Student: The target is a bacterial dTDP-4-dehydrorhamnose 3,5-epimerase: MKFEELSLSGAYLIHFDPFQDHRGSFSRIFCQEAFKREGLEHHFSQVNISFNKSKNTLRGLHFQISPYEEVKLISCTKGSVFDVIVDLRKDSKTYGKWQSVELSQKCSQALYVPKNFAHGFKTREDESELLYLISSPYIQNAAAGIYWRDPTLKIEWPDGPPILSSRDSELPKFTEVF

The starting binder is an antibody Fv: VH: QVQLQQSDAELVKPGASVKISCKASGYTSLADSMHWAKQKPEQGLEWIGYIIALSGFIKYNEKFKGKATLTADKSSSTAYMQLNSLTSEDSAVYFCKRQGQSHWGQGTTLTVSS VL: DIQMTQSPASLSVSVGETVTITCRASENIYGDLAWYQQKQGKSPQLLVYAASNLADGVPSRFSGSGSGTQYSLKINSLQSEDFGSYYCQHYYTDVRTFGGGTRLEIK

Backbone model:
Amino acid sequence: MKFEELSLSGAYLIHFDPFQDHRGSFSRIFCQEAFKREGLEHHFSQVNISFNKSKNTLRGLHFQISPYEEVKLISCTKGSVFDVIVDLRKDSKTYGKWQSVELSQKCSQALYVPKNFAHGFKTREDESELLYLISSPYIQNAAAGIYWRDPTLKIEWPDGPPILSSRDSELPKFTEVF
Amino acid sequence: QVQLQQSDAELVKPGASVKISCKASGYTSLADSMHWAKQKPEQGLEWIGYIIALSGFIKYNEKFKGKATLTADKSSSTAYMQLNSLTSEDSAVYFCKRQGQSHWGQGTTLTVSS
Amino acid sequence: DIQMTQSPASLSVSVGETVTITCRASENIYGDLAWYQQKQGKSPQLLVYAASNLADGVPSRFSGSGSGTQYSLKINSLQSEDFGSYYCQHYYTDVRTFGGGTRLEIK
Repeated sequence: MKFEELSLSGAYLIHFDPFQDHRGSFSRIFCQEAFKREGLEHHFSQVNISFNKSKNTLRGLHFQISPYEEVKLISCTKGSVFDVIVDLRKDSKTYGKWQSVELSQKCSQALYVPKNFAHGFKTREDESELLYLISSPYIQNAAAGIYWRDPTLKIEWPDGPPILSSRDSELPKFTEVF
Repeated sequence: QVQLQQSDAELVKPGASVKISCKASGYTSLADSMHWAKQKPEQGLEWIGYIIALSGFIKYNEKFKGKATLTADKSSSTAYMQLNSLTSEDSAVYFCKRQGQSHWGQGTTLTVSS
Repeated sequence: DIQMTQSPASLSVSVGETVTITCRASENIYGDLAWYQQKQGKSPQLLVYAASNLADGVPSRFSGSGSGTQYSLKINSLQSEDFGSYYCQHYYTDVRTFGGGTRLEIK
């Protein structure tokens, strides 16, 4: 299990090494001791699955406000997604910067998203599925977001009309919250 | 699900001020915007502005700057709109709407009569 | 400000007919457009968001379409409960603008 720090400080791409044989593969996506040695969050209170029926499904950009900030560990268990993170930490050298990662069933990678980042994705394939480990429970009154096509962030999403929820289609702009 | 309950109808004299409330119940986020709209009888909808309680960010339609003042109380999940220097042109139904919702508040009828 | 020109202003039709309402933006709004239905004496209710997505609980006889500056709401096989007023609204900029509205009446 290798930990690659991304250009947005504190976010990691985690490379796991599946055991393979004639029956298939066995993958360790999370190891508490390994995360503890790397100084990362190693207590996750929720494990969630996001199933996305159609290509071009866009969810995000999401975060929870204080004191319910989330650390997320995200892997793609089926299909593939264009995954986006945004640094919301006002004192960070990368404040307001975004980065994308391609996550797929085949990539043997997971994305570690620290607290005070916004997160979203757009599916590249029908029936794409993400597995989340999250350090905080979902608190609906703390749920917040930033508009996916924010003119300040200028995220370069893949082409194709997105399939959005009503809520995600009307999220506030970055400058309206930060 | 979120419900929006607006304050009761108002009958006021020209020159007065009025403060209309919109209380959100159910699951709400302070980061969501609360919008206000005006509708005169037999006329269309006019957007007034919005407020985001978390940041204090407010945007007004230029037509309503000086006429409307938007505020919010985070602890009670209530947004307010104050209308000043009332004239007969301010007689209308006023609606609140929370972003990302399919329903609006029930409306508050304001009648300005001499 | 982005102006929304909605047409027709009123329409008299019979149950079972197909209706199309159009909305033109004065500049590109990139699909950031909602359609609302308002029955007499009631609050508006969301029908369509992001130009083409039906809100929860909206019958499939409603459909939205369009891009750029041109958008449409279509009602197939009109039902008696569909009479009322319809409004488009863009939310592309922080200044929102409604269309002038379309009153849909029984012929």

Where do they meet?

Tutor: Mainly along the target's loops and short helices from L164 to V177, and around Q140 to R149 and I65. Binder residues carry H: or L: for the heavy or light chain, target residues have no prefix, and numbering is sequential along each chain. All the complexes are modeled, so every structure and outcome is a prediction rather than a measurement.

Student: Each candidate builds on the best design so far, the baseline. Does predicted binding get worse or better with L:Y91D?

Tutor: Worse, most likely. In CDR-L3, L:Y91 rests against E170, whereas aspartate only grazes S169, E170 and K173. H:Q99 also loses its hydrogen bond to the E170 backbone, though H:Y27 gains contact with N141. Trading a ring for a negative charge beside a glutamate is the probable cost.

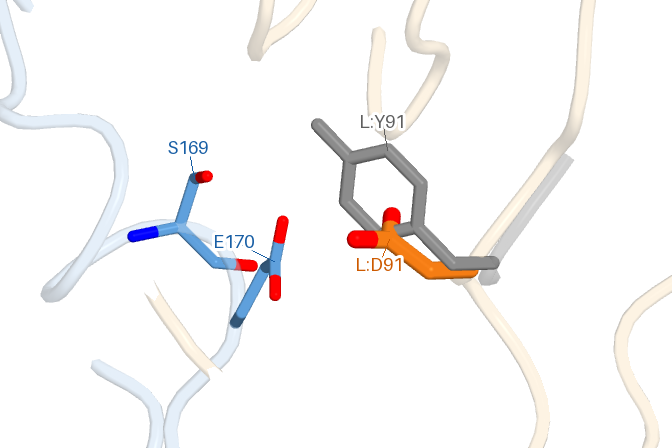
L:Y91D near S169 and E170, with the old side chain gray, the new one orange and target residues blue. Throughout, dashed lines are the polar contacts of just the one model drawn; some don't hold up in repeat predictions, and the text doesn't count them.

Student: Is the L:Y49Q candidate a weaker or stronger partner?

Tutor: Weaker, the prediction suggests. This framework tyrosine lies against S165 and S166 and hydrogen bonds to the backbone of L164 and S166. Glutamine instead touches S169 and bonds to E170, while E170 loses its backbone bond with H:Q99 and its packing with L:Y91. The new contacts seem a poor exchange.

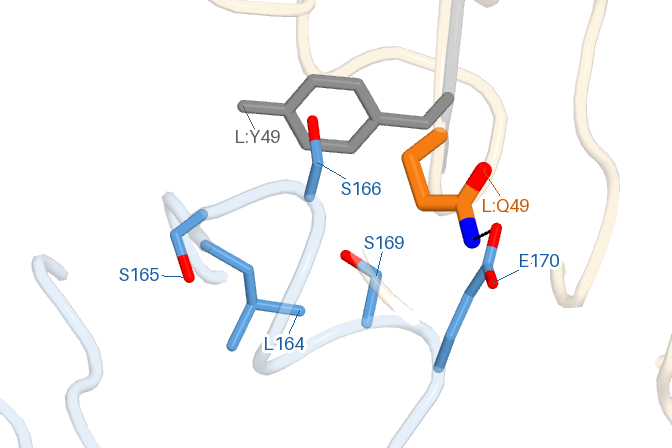
L:Y49Q with target residues L164 to S166, S169 and E170.

Student: Quick check on H:F57N: gain, loss, or wash?

Tutor: A large predicted loss. H:F57, in CDR-H2, leans on E176, and with asparagine the complex cannot be placed reliably. The broad ring may matter, but there are no trustworthy new contacts to inspect.

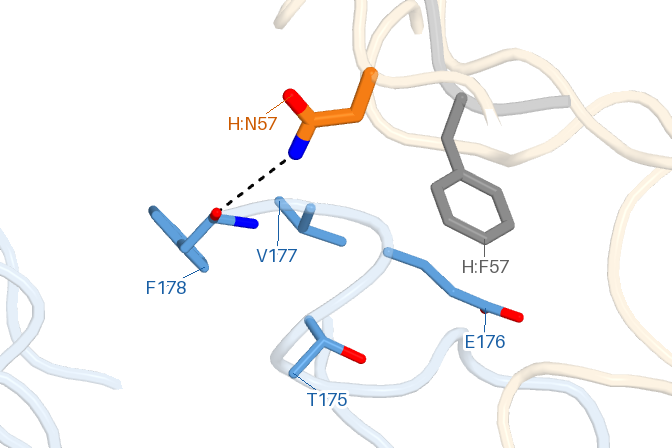
H:F57N with target residues T175 to F178.

Student: Should I expect H:D32Y to boost binding?

Tutor: No, expect a decline. This CDR-H1 aspartate forms a salt bridge with R167. Tyrosine gives that up for contact with L171, which apparently does not repay the lost charge pairing.

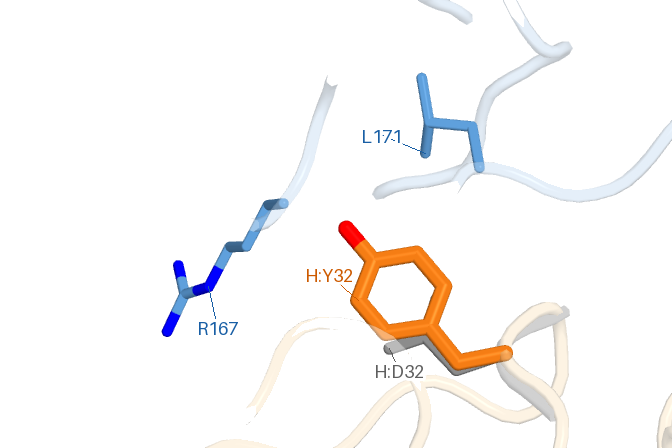
H:D32Y with target residues R167 and L171.

Student: Does binding get worse or better with H:G100H and L:D94V together?

Tutor: Worse, by the prediction. In CDR-H3, the H:G100 backbone hydrogen bonds to E170, while histidine sits against R167 instead. In CDR-L3, valine packs against E176, which L:D94 hardly reaches. The lost bond may be responsible, but the two replacements cannot be judged separately.

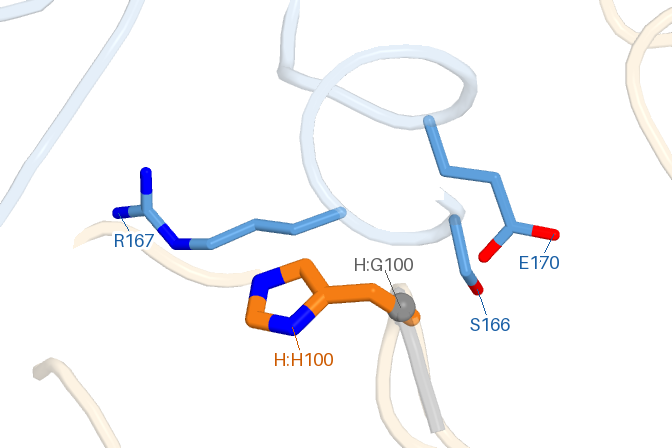
H:G100H with target residues S166, R167 and E170.

Student: Does L:N53L make a weaker or stronger partner?

Tutor: Stronger, as modeled. The CDR-L2 asparagine only brushes I163 and L164, but leucine settles against both. A nonpolar side chain plausibly suits this hydrophobic stretch of loop. This candidate becomes the baseline.

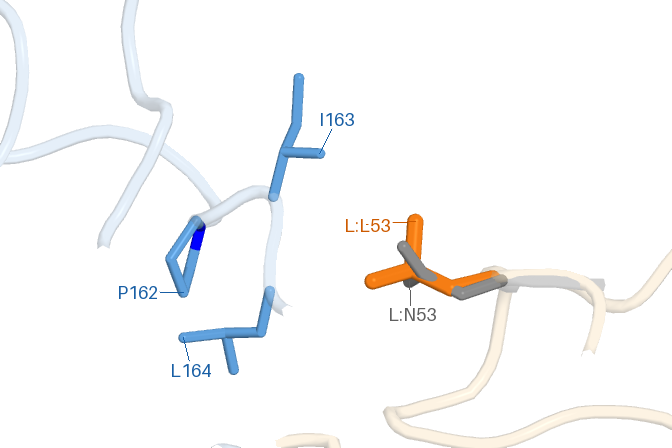
L:N53L with target residues P162, I163 and L164.

Student: And L:L53V: gain, loss, or wash?

Tutor: A computed loss. Valine leaves I163 and scarcely meets L164. The H:Q99 backbone-directed bond and L:Y91 packing at E170 also go, although H:L30 picks up I65. Hydrophobicity seems to need leucine's reach here, so L:L53 stays.

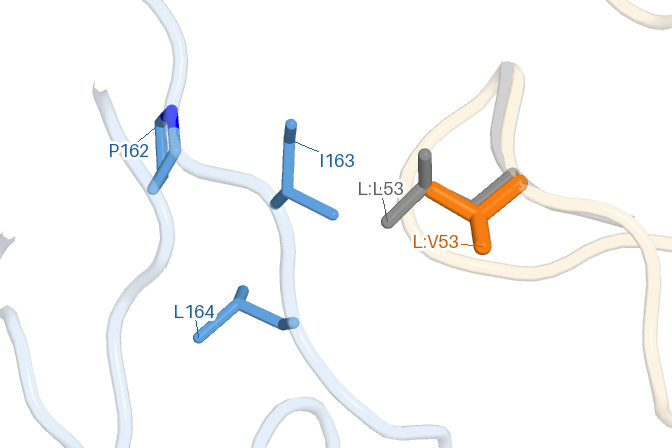
L:L53V with target residues P162, I163 and L164.

Student: Should I expect a boost from H:R98Q with L:Y49V?

Tutor: No, expect a decline. In CDR-H3, glutamine removes a positive charge near R167 and makes no lasting contact. L:V49 touches S166, S169 and E170 but lacks tyrosine's bonds to the L164 and S166 backbone. H:A31 loses A144 and L:L53 loses I163, while the L:Y91 backbone gains a bond to K173. Any relief of repulsion seems outweighed, though neither replacement is tested alone.

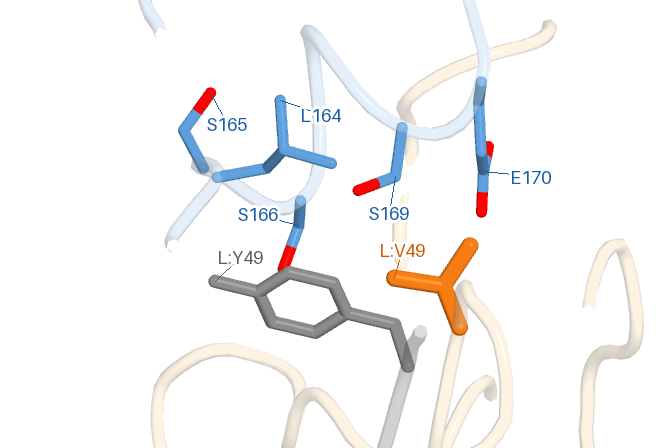
L:Y49V with target residues L164 to S166, S169 and E170.

Student: Is binding worse or better with H:Y27Q plus H:I52D?

Tutor: Far worse, the prediction says. In the baseline, H:Y27 of CDR-H1 lies against Q140 and N141, and H:I52 of CDR-H2 against E176. The candidate has no dependable bound arrangement. Aspartate might repel E176, but losing the tyrosine could matter too.

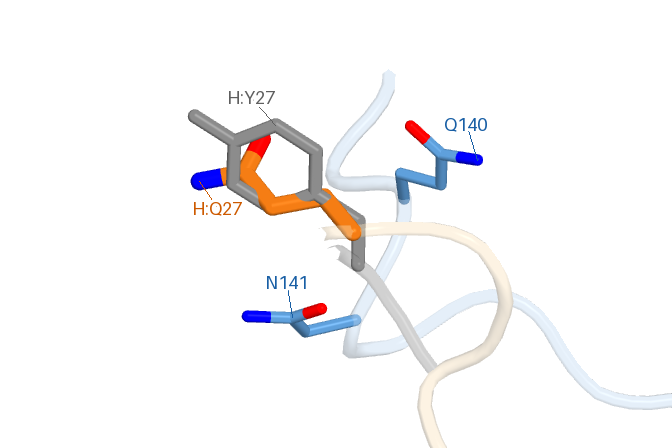
H:Y27Q laid onto the baseline's pose, with target residues Q140 and N141.

Student: With L:L53 in place, does L:Y49Q give a weaker or stronger partner?

Tutor: Much weaker, as computed. Glutamine keeps the packing and backbone bond at S166 and adds hydrogen bonds to S169 and E170. But it abandons L164 and S165, and L:L53 loses I163. The tyrosine may both cover this loop and help seat the leucine.

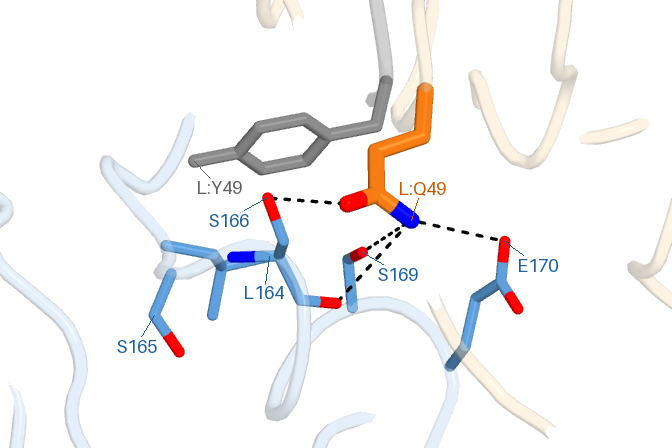
L:Y49Q with target residues L164 to S166, S169 and E170.

Student: What about L:Y49A: gain, loss, or wash?

Tutor: A large loss is predicted, and the model finds no convincing placement. Alanine presumably supplies neither tyrosine's hydrogen bonds nor its broad contact with L164 to S166 and S169.

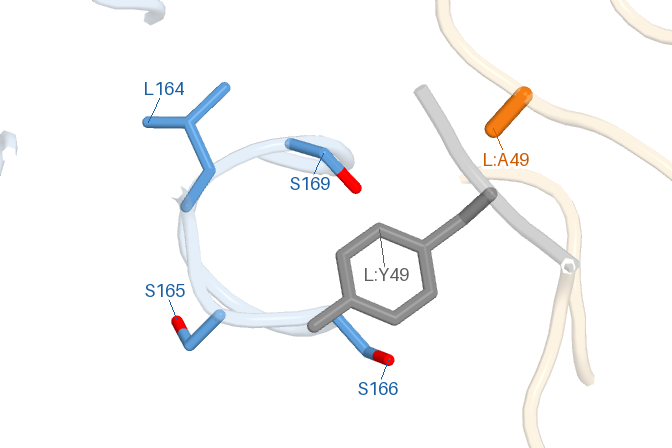
L:Y49A with target residues L164 to S166 and S169.

Student: Should H:F57T boost binding?

Tutor: No, expect a steep decline. Threonine still touches E176 and even bonds to its backbone, so the local contacts do not explain the drop. Farther away, E170 loses its bond with H:Q99 and its packing with L:Y91. Together with the asparagine result, this suggests that phenylalanine helps position the wider interface.

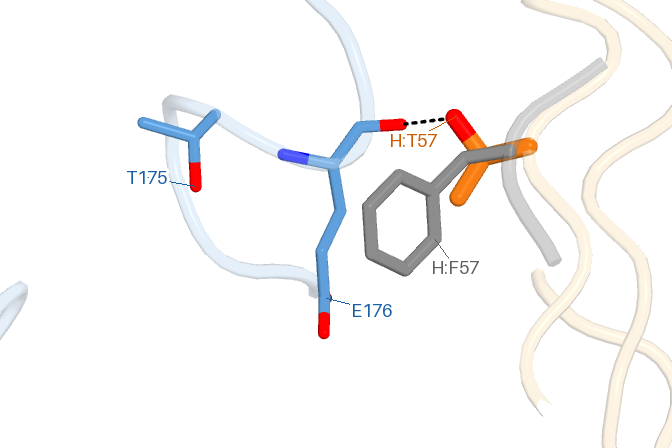
H:F57T with target residues T175 and E176.

Student: Does predicted binding get worse or better with H:S29V?

Tutor: Better, most likely. The CDR-H1 serine bonds to the A143 backbone, while valine has no persistent target contact. Elsewhere, H:I52 and H:Q99 gain packing against P172, and L:R96 forms a salt bridge with E170. The benefit therefore looks indirect. H:V29 joins the baseline.

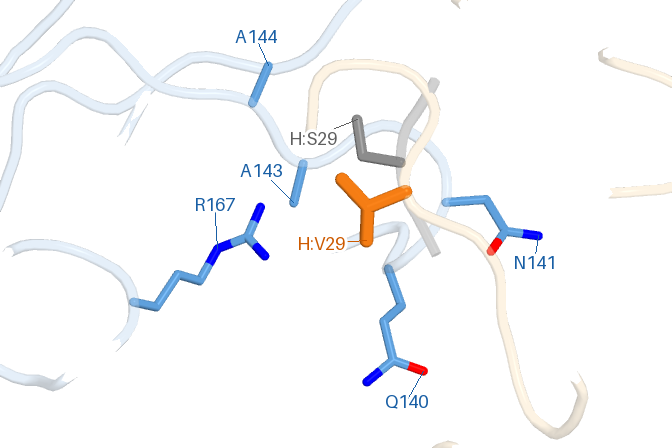
H:S29V with target residues Q140, N141, A143, A144 and R167.

Student: Is the H:S55Y candidate weaker or stronger?

Tutor: Far weaker in the model. Both side chains touch V177 from CDR-H2, but only serine bonds to the E176 backbone. The H:Q99 contact with P172 and the L:R96 bridge to E170 disappear as well. The ring may be too bulky to preserve the fit.

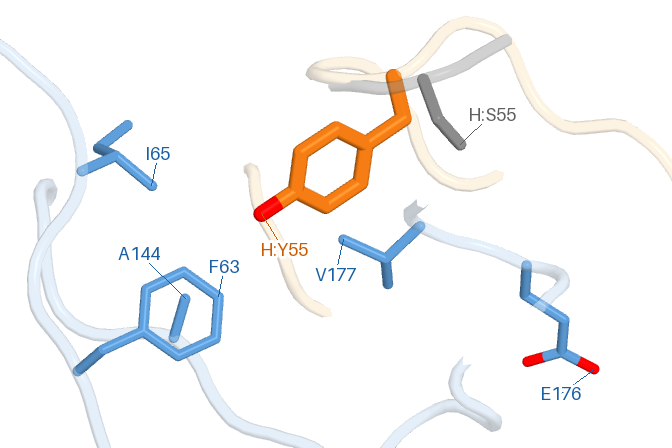
H:S55Y with target residues F63, I65, A144, E176 and V177.

Student: H:Q99G with L:D94S: gain, loss, or wash?

Tutor: A predicted gain, and both enter the baseline. H:Q99, in CDR-H3, bonds to the E170 backbone and lies along E170, L171 and P172, whereas glycine just skims E170. Meanwhile, L:S94 replaces a negative charge near E176 with a hydrogen bond to it. That is an appealing explanation, but no candidate isolates either replacement.

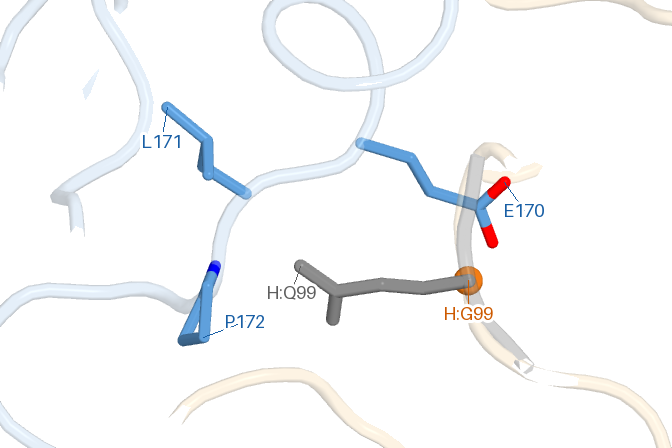
H:Q99G with target residues E170, L171 and P172.

Student: Should I expect a boost from the reversal H:V29S?

Tutor: No, expect little change, so the baseline keeps valine. Serine recovers the A143 backbone bond where valine has no stable contact, yet gains no clear advantage. Valine's earlier benefit may depend on the surrounding sequence.

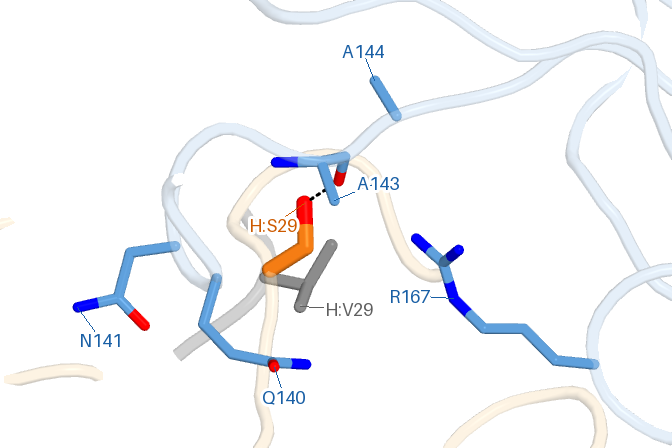
H:V29S with target residues Q140, N141, A143, A144 and R167.

Student: Which design comes out best overall?

Tutor: The one carrying H:S29V, H:Q99G, L:N53L and L:D94S. It is predicted to bind far better than the start, and its interface is modeled with confidence: VH: QVQLQQSDAELVKPGASVKISCKASGYTVLADSMHWAKQKPEQGLEWIGYIIALSGFIKYNEKFKGKATLTADKSSSTAYMQLNSLTSEDSAVYFCKRGGQSHWGQGTTLTVSS VL: DIQMTQSPASLSVSVGETVTITCRASENIYGDLAWYQQKQGKSPQLLVYAASLLADGVPSRFSGSGSGTQYSLKINSLQSEDFGSYYCQHYYTSVRTFGGGTRLEIK

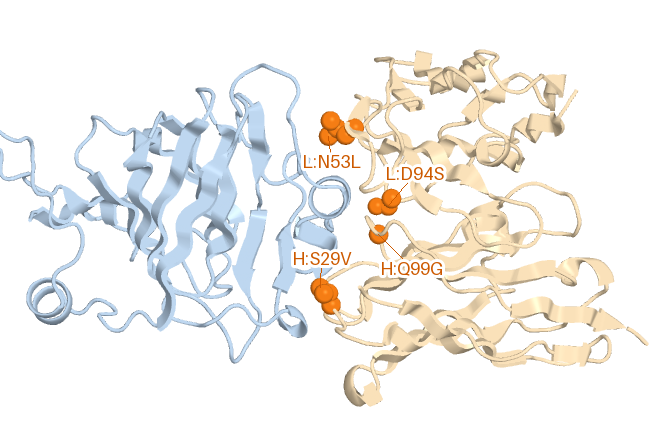
The final complex, with the target pale blue, the binder pale orange and side chains that differ from the start as orange spheres.

Student: So what does this target want from a binder?

Tutor: Along I163 to S169, the predictions favor L:Y49, which combines a broad ring with hydrogen bonds to the target backbone, and a nonpolar side chain with leucine's reach at L:53. Around E176, they favor aromatic H:F57 and small, hydrogen-bonding H:S55, with H:Y50 and H:I52 packing alongside. Neutral, polar L:S94 is favored in combination with H:G99.

The best model also pairs charges: H:D32 with R167, L:D32 with R149, and H:K97 and L:R96 with E170, although only H:D32 among these is tested by replacement. E170 also meets the L:Y91 ring and the H:G100 backbone. In this setting, H:29 accepts valine or serine.

The predictions argue against shrinking L:Y49, L:L53 or H:F57, putting a bulky ring at H:55, breaking the R167 salt bridge, or placing acidic side chains beside E170 and perhaps E176. At L:49 and H:57, a new hydrogen bond is not predicted to make up for a lost ring.